Designing a minibinder against ribosomal protein bS6

The binder covered one face of the β-sheet of bS6, a small ribosomal subunit protein from Alphaproteobacteria, together with a neighbouring loop and the strand at the sheet's edge. All structures and outcomes described here were computed, and none was measured.

Target sequence: MALYEHIFIVRPDVSPAQMESLLEETKALIEEKGGKTGKIEYWGLRNLSYRINKSRKGHYGLIDIDAEADVINELERLQRLSEDVIRHMTLRVEAHTEEPSAILTKKDDRRGRRERN

Starting binder, 66 residues: GEMSEAEVEAALRKILNKAAKRPGGRLSPEDREMAMQILAANENALSARFDSKTGELTIRYRGDDQ

The binder's second helix lay across the sheet, with its Met36 among the target's Ile7, Ile9, Tyr60 and Met89. Its first strand paired with the target's edge strand through backbone hydrogen bonds to His88, Thr90 and Arg92. Each mutant was made from, and compared with, the best binder so far, called the parent sequence.

1. Combining p.Glu30Gln and p.Ala35Tyr in the second helix gave a large predicted loss. Position 30 had no steady contact either way. Tyr35 met the target's Met89, as alanine had, but neighbouring Met36 lost the target's Phe8, Arg87 and His88. The ring may have been too bulky to let the helix settle against the sheet.

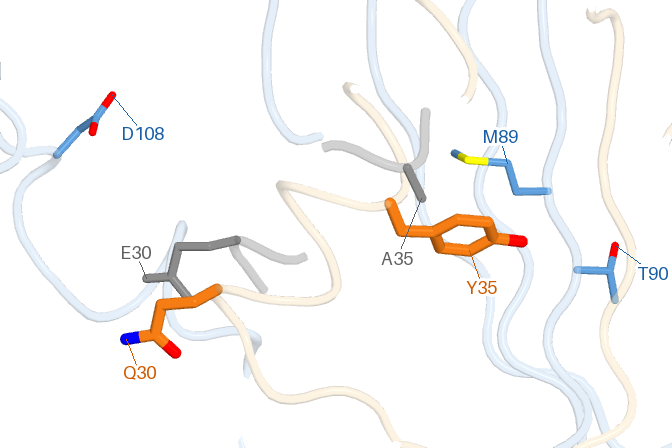
Binder mutations p.Ala35Tyr and p.Glu30Gln with target Met89, Thr90 and Asp108; close-ups show old side chains in gray, new ones in orange and target residues in blue. Only one of the repeated predictions is pictured each time, with dashes for its possible hydrogen bonds; a bond that most other predictions lack is treated as absent in the text.

2. The mutant carrying p.Ala19Tyr and p.Ser47Thr underperformed in silico. From the first helix, Tyr19 newly reached the target's Leu91 and Val93 and hydrogen-bonded to Glu5, while Thr47 stayed on the target's His88. However, binder Gly24 lost its backbone bonds to the target's Glu94 and Ala95, so making room for the ring may have displaced that binder loop.

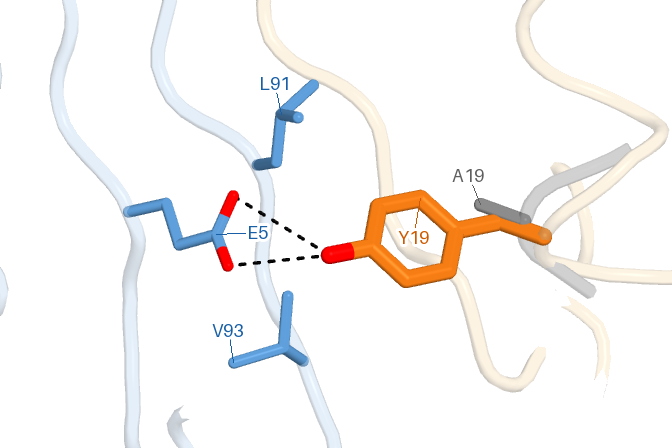
Binder p.Ala19Tyr with target Glu5, Leu91 and Val93.

3. With p.Leu27Tyr, p.Met34Trp and p.Gln37Phe, the binder was predicted to bind more weakly. Tyr27 exchanged the target's Leu91 for Val93, and Trp34 remained against its Tyr50. Phe37 touched the target's Ser49 and Tyr50 but gave up glutamine's contact with Leu48 and hydrogen bond to the Asn47 backbone. Exposed loop backbone probably suited a polar partner better, though any of the three rings could have contributed.

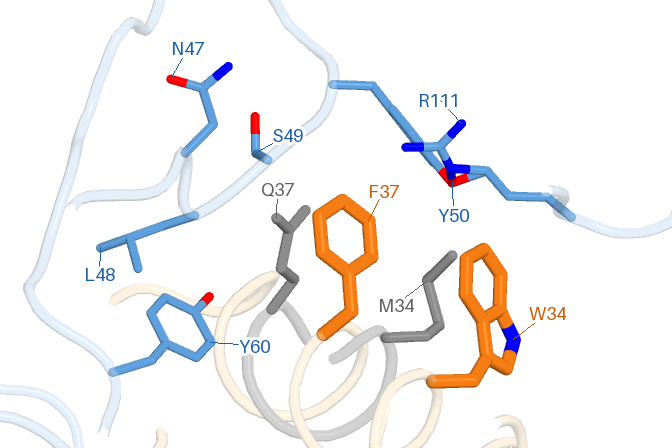
Binder p.Gln37Phe and p.Met34Trp with target Asn47, Leu48, Ser49, Tyr50 and Tyr60.

4. Together, p.Arg49Tyr, p.Phe50Gly and p.Arg60Asp left the prediction essentially unchanged. On the first strand, Tyr49 surrendered arginine's bonds to the target's Asn73 and Glu76 and lay against Tyr4 and Thr90. Gly50 preserved the strand pairing, which uses only backbone atoms. On the second strand, Asp60 replaced a like-charge approach to the target's Arg80 with a salt bridge. Gains and losses may have cancelled, and the parent sequence stayed.

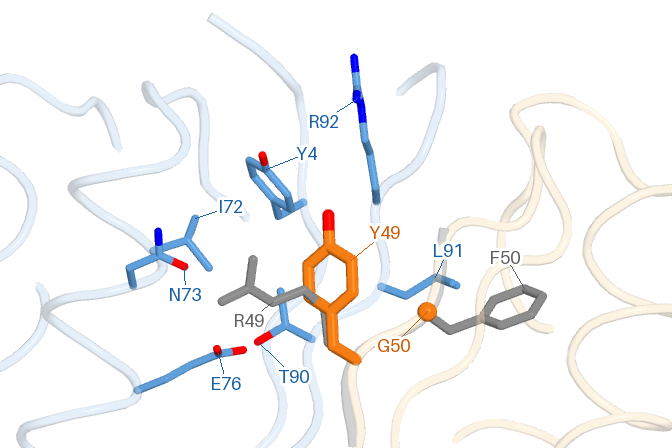
Binder p.Arg49Tyr and p.Phe50Gly with target Tyr4, Asn73, Glu76, Thr90 and Arg92.

5. A predicted loss followed p.Glu33Asp, p.Ala40Pro and p.Ala48Met. Asp33, one carbon shorter than glutamate, no longer reached the target's Arg46 or Tyr60. Pro40 only grazed the target and could have strained the second helix. Met48 kept the strand pairing and added contact with the target's Met89, but binder Met36 lost the target's Phe8 and Arg87. Each mutation was a plausible cause.

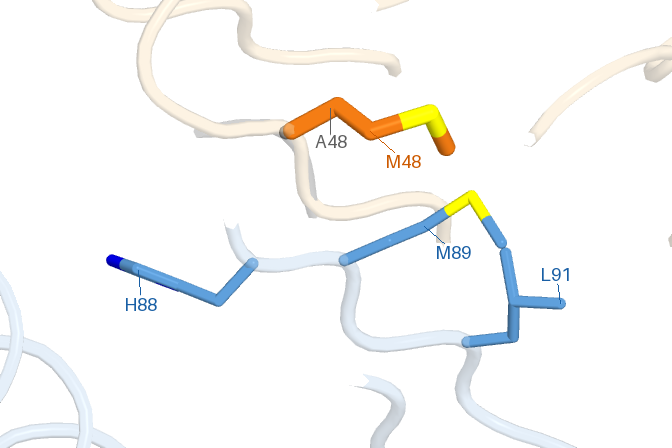
Binder p.Ala48Met with target His88, Met89 and Leu91.

6. The pair p.Glu43Lys and p.Asp51Asn was about neutral in silico and was not kept. In the loop after the second helix, position 43 lost its backbone bond to the target's Arg87. Asn51 still rested against the target's Arg92, without aspartate's salt bridge. Neither interaction seemed essential, although new contacts with the target's Leu48 and Met89 may have compensated.

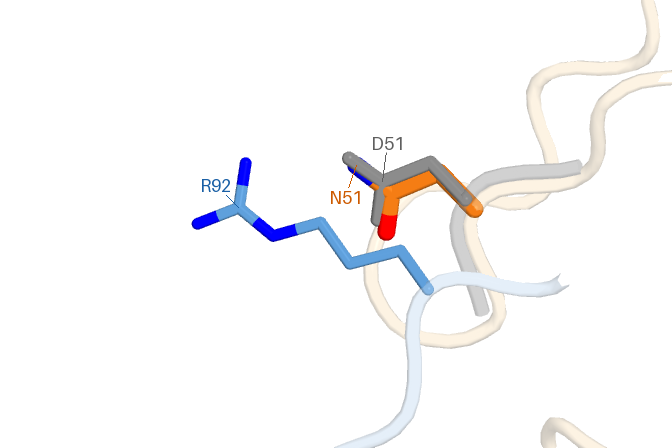
Binder p.Asp51Asn with target Arg92.

7. Introducing p.Gln37Phe, p.Glu43Val and p.Ser47Lys was expected to hurt badly. Phe37 again forfeited the bond to the target's Asn47 backbone, and this time hardly engaged that loop. Val43 retained its backbone bond to the target's Arg87, and Lys47 gained a salt bridge to its Glu76. That charge pair evidently could not offset the rest, perhaps including a looser fit of the helix, where Met36 again lost the target's Phe8 and Arg87.

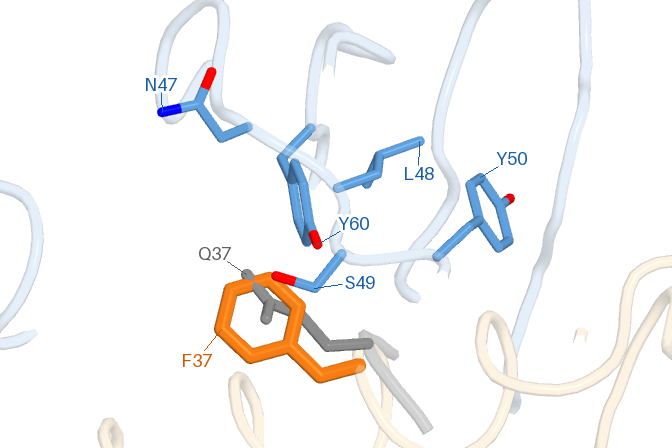
Binder p.Gln37Phe with target Asn47, Leu48, Ser49, Tyr50 and Tyr60.

8. Three tyrosines, p.Leu39Tyr, p.Glu43Tyr and p.Arg49Tyr, produced a large predicted loss. Tyr39, late in the second helix, added contact with the target's His88, Tyr43 reached its Arg56, and Tyr49 repeated the contacts seen in mutant 4. Yet binder Met36 lost the same partners as in mutant 1. Since Tyr49 had been tolerated before, crowding by Tyr39 or Tyr43 was the likelier explanation.

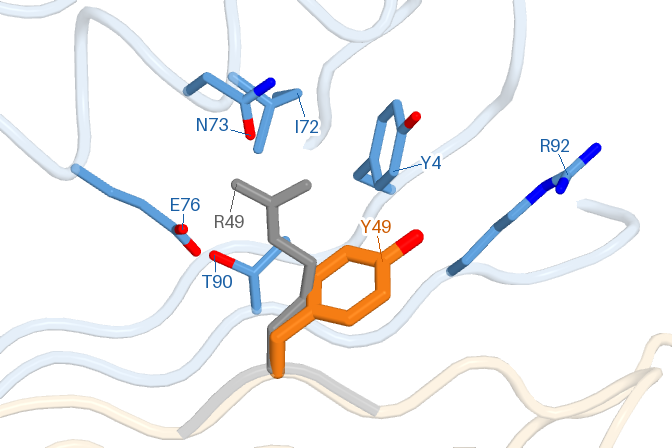
Binder p.Arg49Tyr with target Tyr4, Ile72, Asn73, Glu76 and Thr90.

9. After p.Gly24Glu and p.Ala41Leu, weaker binding was predicted. Glu24 kept the backbone bond to the target's Glu94 but lost the one to Ala95, which it now merely touched. Leu41, like alanine, made only glancing contact. Glycine allows backbone angles that other residues resist, and the binder's loop may have needed that freedom.

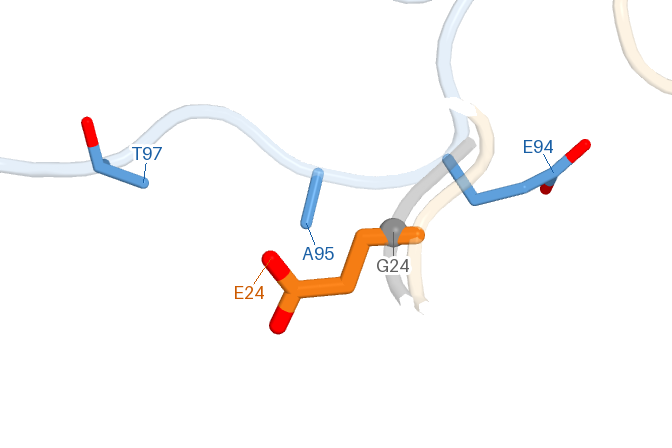
Binder p.Gly24Glu with target Glu94, Ala95 and Thr97.

10. The combination of p.Glu33Ile and p.Gln37Arg brought a predicted gain and became the parent sequence. Ile33 gave up the salt bridge to the target's Arg46 but nestled among Trp43, Arg46 and Tyr60, where two aromatic rings and an arginine's aliphatic stem plausibly favored a hydrophobic partner. Arg37 stayed on the target's Leu48 and moved its hydrogen bond from the Asn47 backbone to that of Ser49. Elsewhere, binder Glu2 paired with the target's Arg51, and binder Leu16 reached the target's Met89.

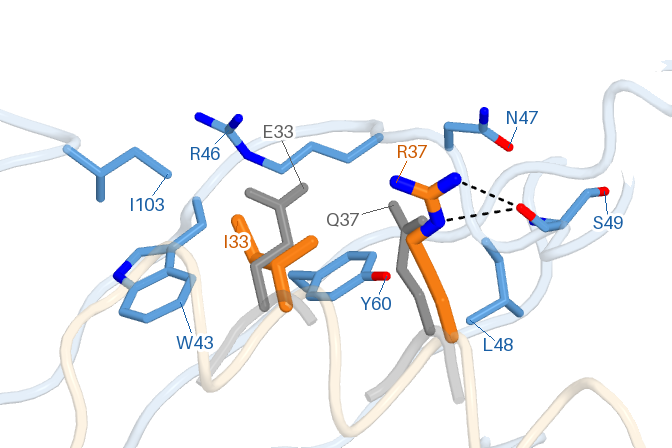
Binder p.Gln37Arg and p.Glu33Ile with target Trp43, Arg46, Asn47, Leu48, Ser49 and Tyr60.

11. Little predicted change came from p.Leu46Tyr and p.Arg49Phe, which were not carried forward. Tyr46 kept its strand pairing and added a hydrogen bond to the target's Arg80. Phe49 traded bonds to the target's Asn73 and Glu76 for contact with Tyr4, again suggesting that this site could accept a ring.

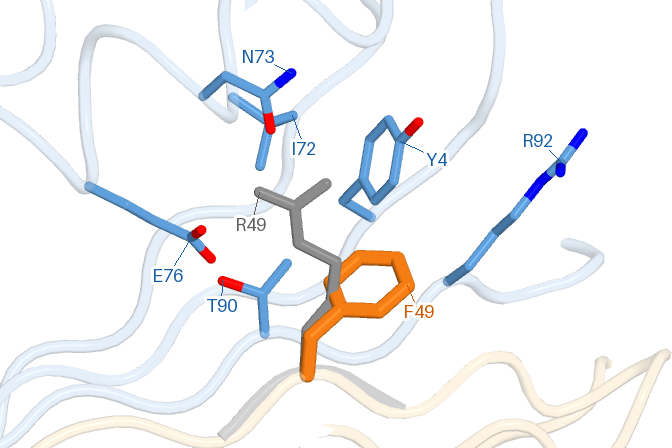
Binder p.Arg49Phe with target Tyr4, Asn73, Glu76 and Thr90.

12. The mutant with p.Ile33Leu and p.Arg37Asn underperformed the parent sequence in silico. Leu33 kept the target's Trp43 and Tyr60 but exchanged Arg46 for Ile103, and nearby binder Pro29 lost the target's Trp43 and Ile103. Asn37 touched the target's loop without hydrogen-bonding to its backbone. Either leucine's different branching or asparagine's short reach could have been responsible.

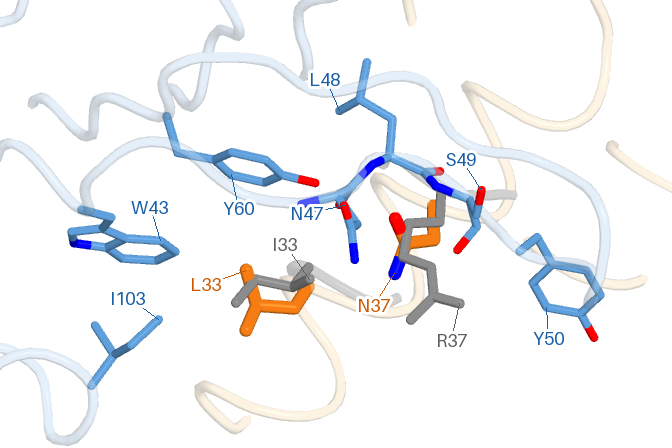
Binder p.Arg37Asn and p.Ile33Leu with target Trp43, Leu48, Ser49, Tyr60 and Ile103.

13. Pairing p.Leu39Asp with p.Ala48Asn was predicted to weaken binding greatly. Leu39 had lain against the target's Arg87 and Met89, whereas Asp39 scarcely made contact, despite the arginine's opposite charge. Asn48 kept the strand pairing but put an amide against the target's Met89, which binder Leu16 no longer touched. Polar groups probably suited this hydrophobic spot poorly.

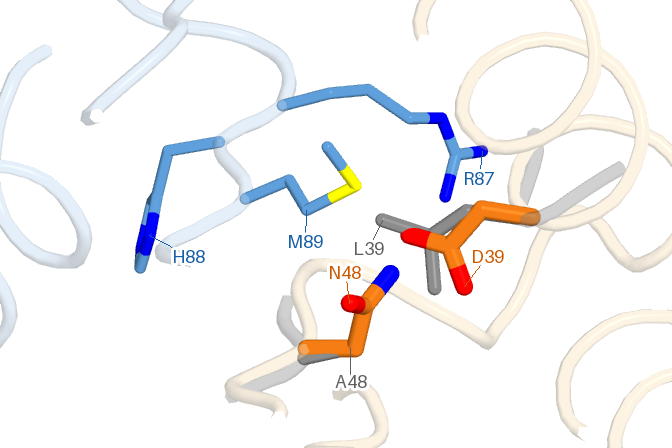
Binder p.Ala48Asn and p.Leu39Asp with target Arg87, His88 and Met89.

14. With p.Leu16Phe and p.Arg49His, the mutant roughly matched the parent sequence in silico and did not replace it. Phe16, in the first helix, kept the target's Met89 but lost Leu91. His49 hydrogen-bonded to the target's Glu76 in place of the salt bridge and stayed on Thr90, the one side-chain contact shared by every residue tried there.

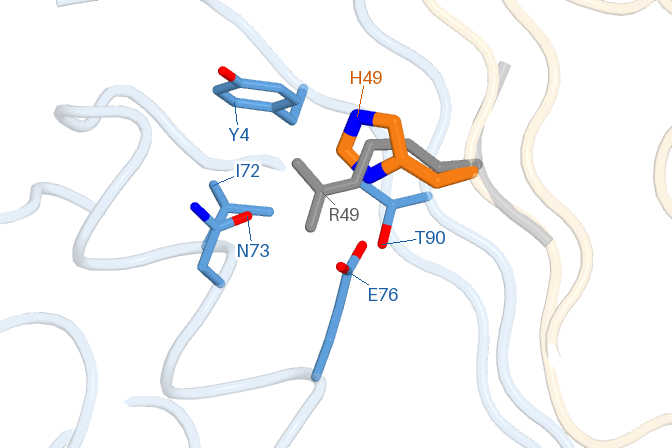
Binder p.Arg49His with target Asn73, Glu76 and Thr90.

15. The set p.Arg37Asn, p.Leu39Asp and p.Arg62Asp led to a large predicted loss. Asn37 left the target's Leu48 and Ser49 to hydrogen-bond with Tyr60. Asp39 lost the target's Arg87 and held a charge against its Met89. Asp62 removed a like-charge approach to that arginine but found no steady partner. Asp39, shared with mutant 13, was the leading suspect, though never tested alone.

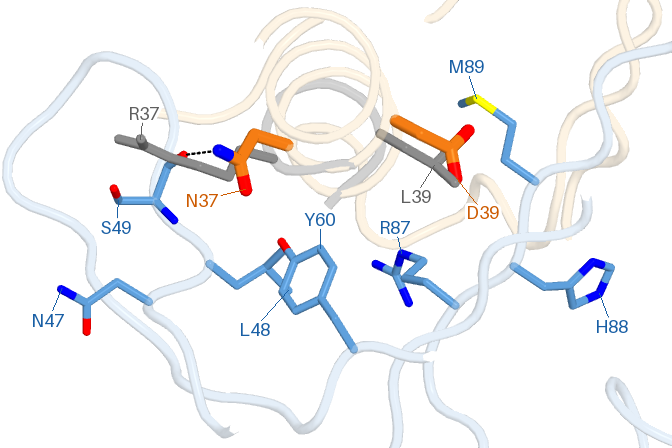
Binder p.Arg37Asn and p.Leu39Asp with target Leu48, Ser49, Tyr60, Arg87 and Met89.

16. Carrying p.Arg32Leu, p.Ser47Ala and p.Lys53Arg, the binder was predicted to bind more tightly and became the parent sequence. In the second helix, Leu32 gave up a salt bridge to the target's Glu5, kept Ile7 and Trp43, and added Leu91. Ala47 stayed on the target's His88, while Arg53 settled against its Glu94 despite approaching the like-charged Arg92. Replacing a charge with leucine among hydrophobic neighbours was a plausible source of the gain, but the three mutations were not separated.

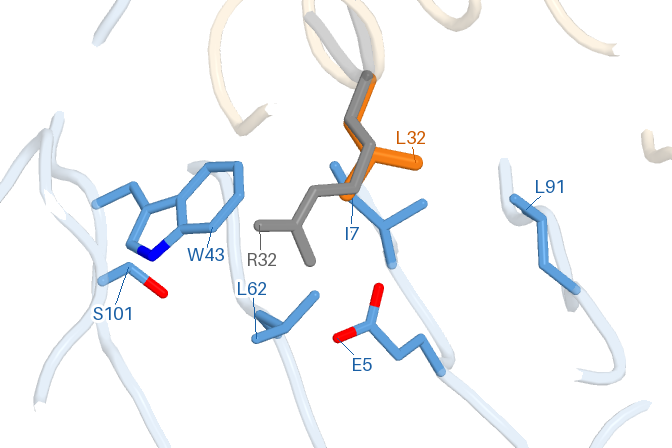
Binder p.Arg32Leu with target Glu5, Ile7, Trp43 and Leu91.

17. The mutations p.Glu2Pro and p.Arg37Gln made no clear predicted difference and were not kept. Pro2 lost contact with the target's Arg51. Gln37 restored the bond to the target's Asn47 backbone and lay along Leu48, Ser49 and Tyr50. Glutamine thus seemed about as good as arginine, hinting that Ile33 had supplied most of the gain in mutant 10.

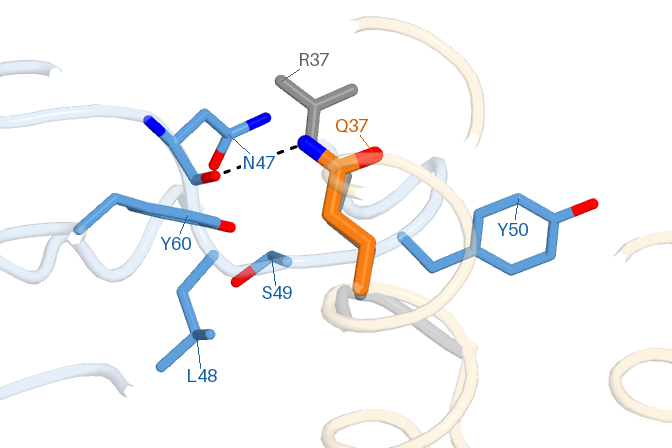
Binder p.Arg37Gln with target Asn47, Leu48, Ser49 and Tyr50.

Mutant 16 was the best design overall, with a confidently modelled interface and a large predicted gain over the start. It carried p.Arg32Leu, p.Glu33Ile, p.Gln37Arg, p.Ser47Ala and p.Lys53Arg.

Final binder: GEMSEAEVEAALRKILNKAAKRPGGRLSPEDLIMAMRILAANENALAARFDSRTGELTIRYRGDDQ

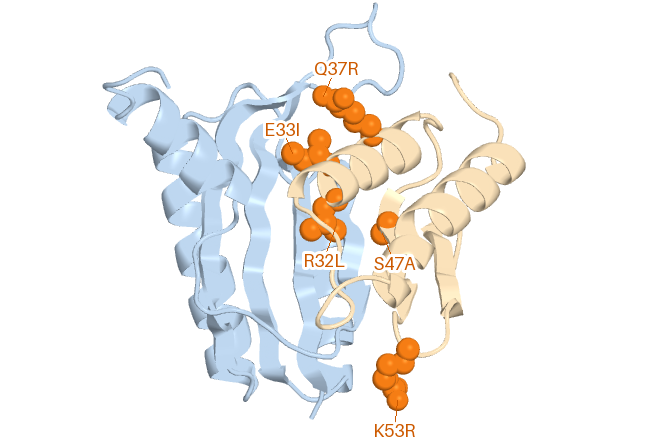
The final complex, with the target in pale blue, the binder in pale orange and side chains that differ from the start as orange spheres.

For this target, the predictions favored a closely seated helix with aliphatic side chains facing the sheet. Binder Leu32 and Ile33 covered the patch around the target's Ile7, Trp43, Tyr60 and Leu91, apparently serving better than the salt bridges they replaced, while Met36 and Leu39 covered Arg87 and Met89. Position 37 did best with a long polar side chain, arginine or glutamine, along the target's Asn47 to Ser49. The binder's first strand held the sheet's edge through its backbone, with alanine at 47 and 48 and considerable freedom at 49, and Gly24 secured the target's Glu94 and Ala95.

With the caution that mutations always came in groups, the predictions argued against large rings at binder positions 19, 35, 37 and 39, shorter polar residues at 33 and 37, aspartate at 39, larger side chains at 47 and 48, and glutamate in place of Gly24. Extra hydrogen bonds or salt bridges did not appear to repay a disturbed fit of the helix against the sheet.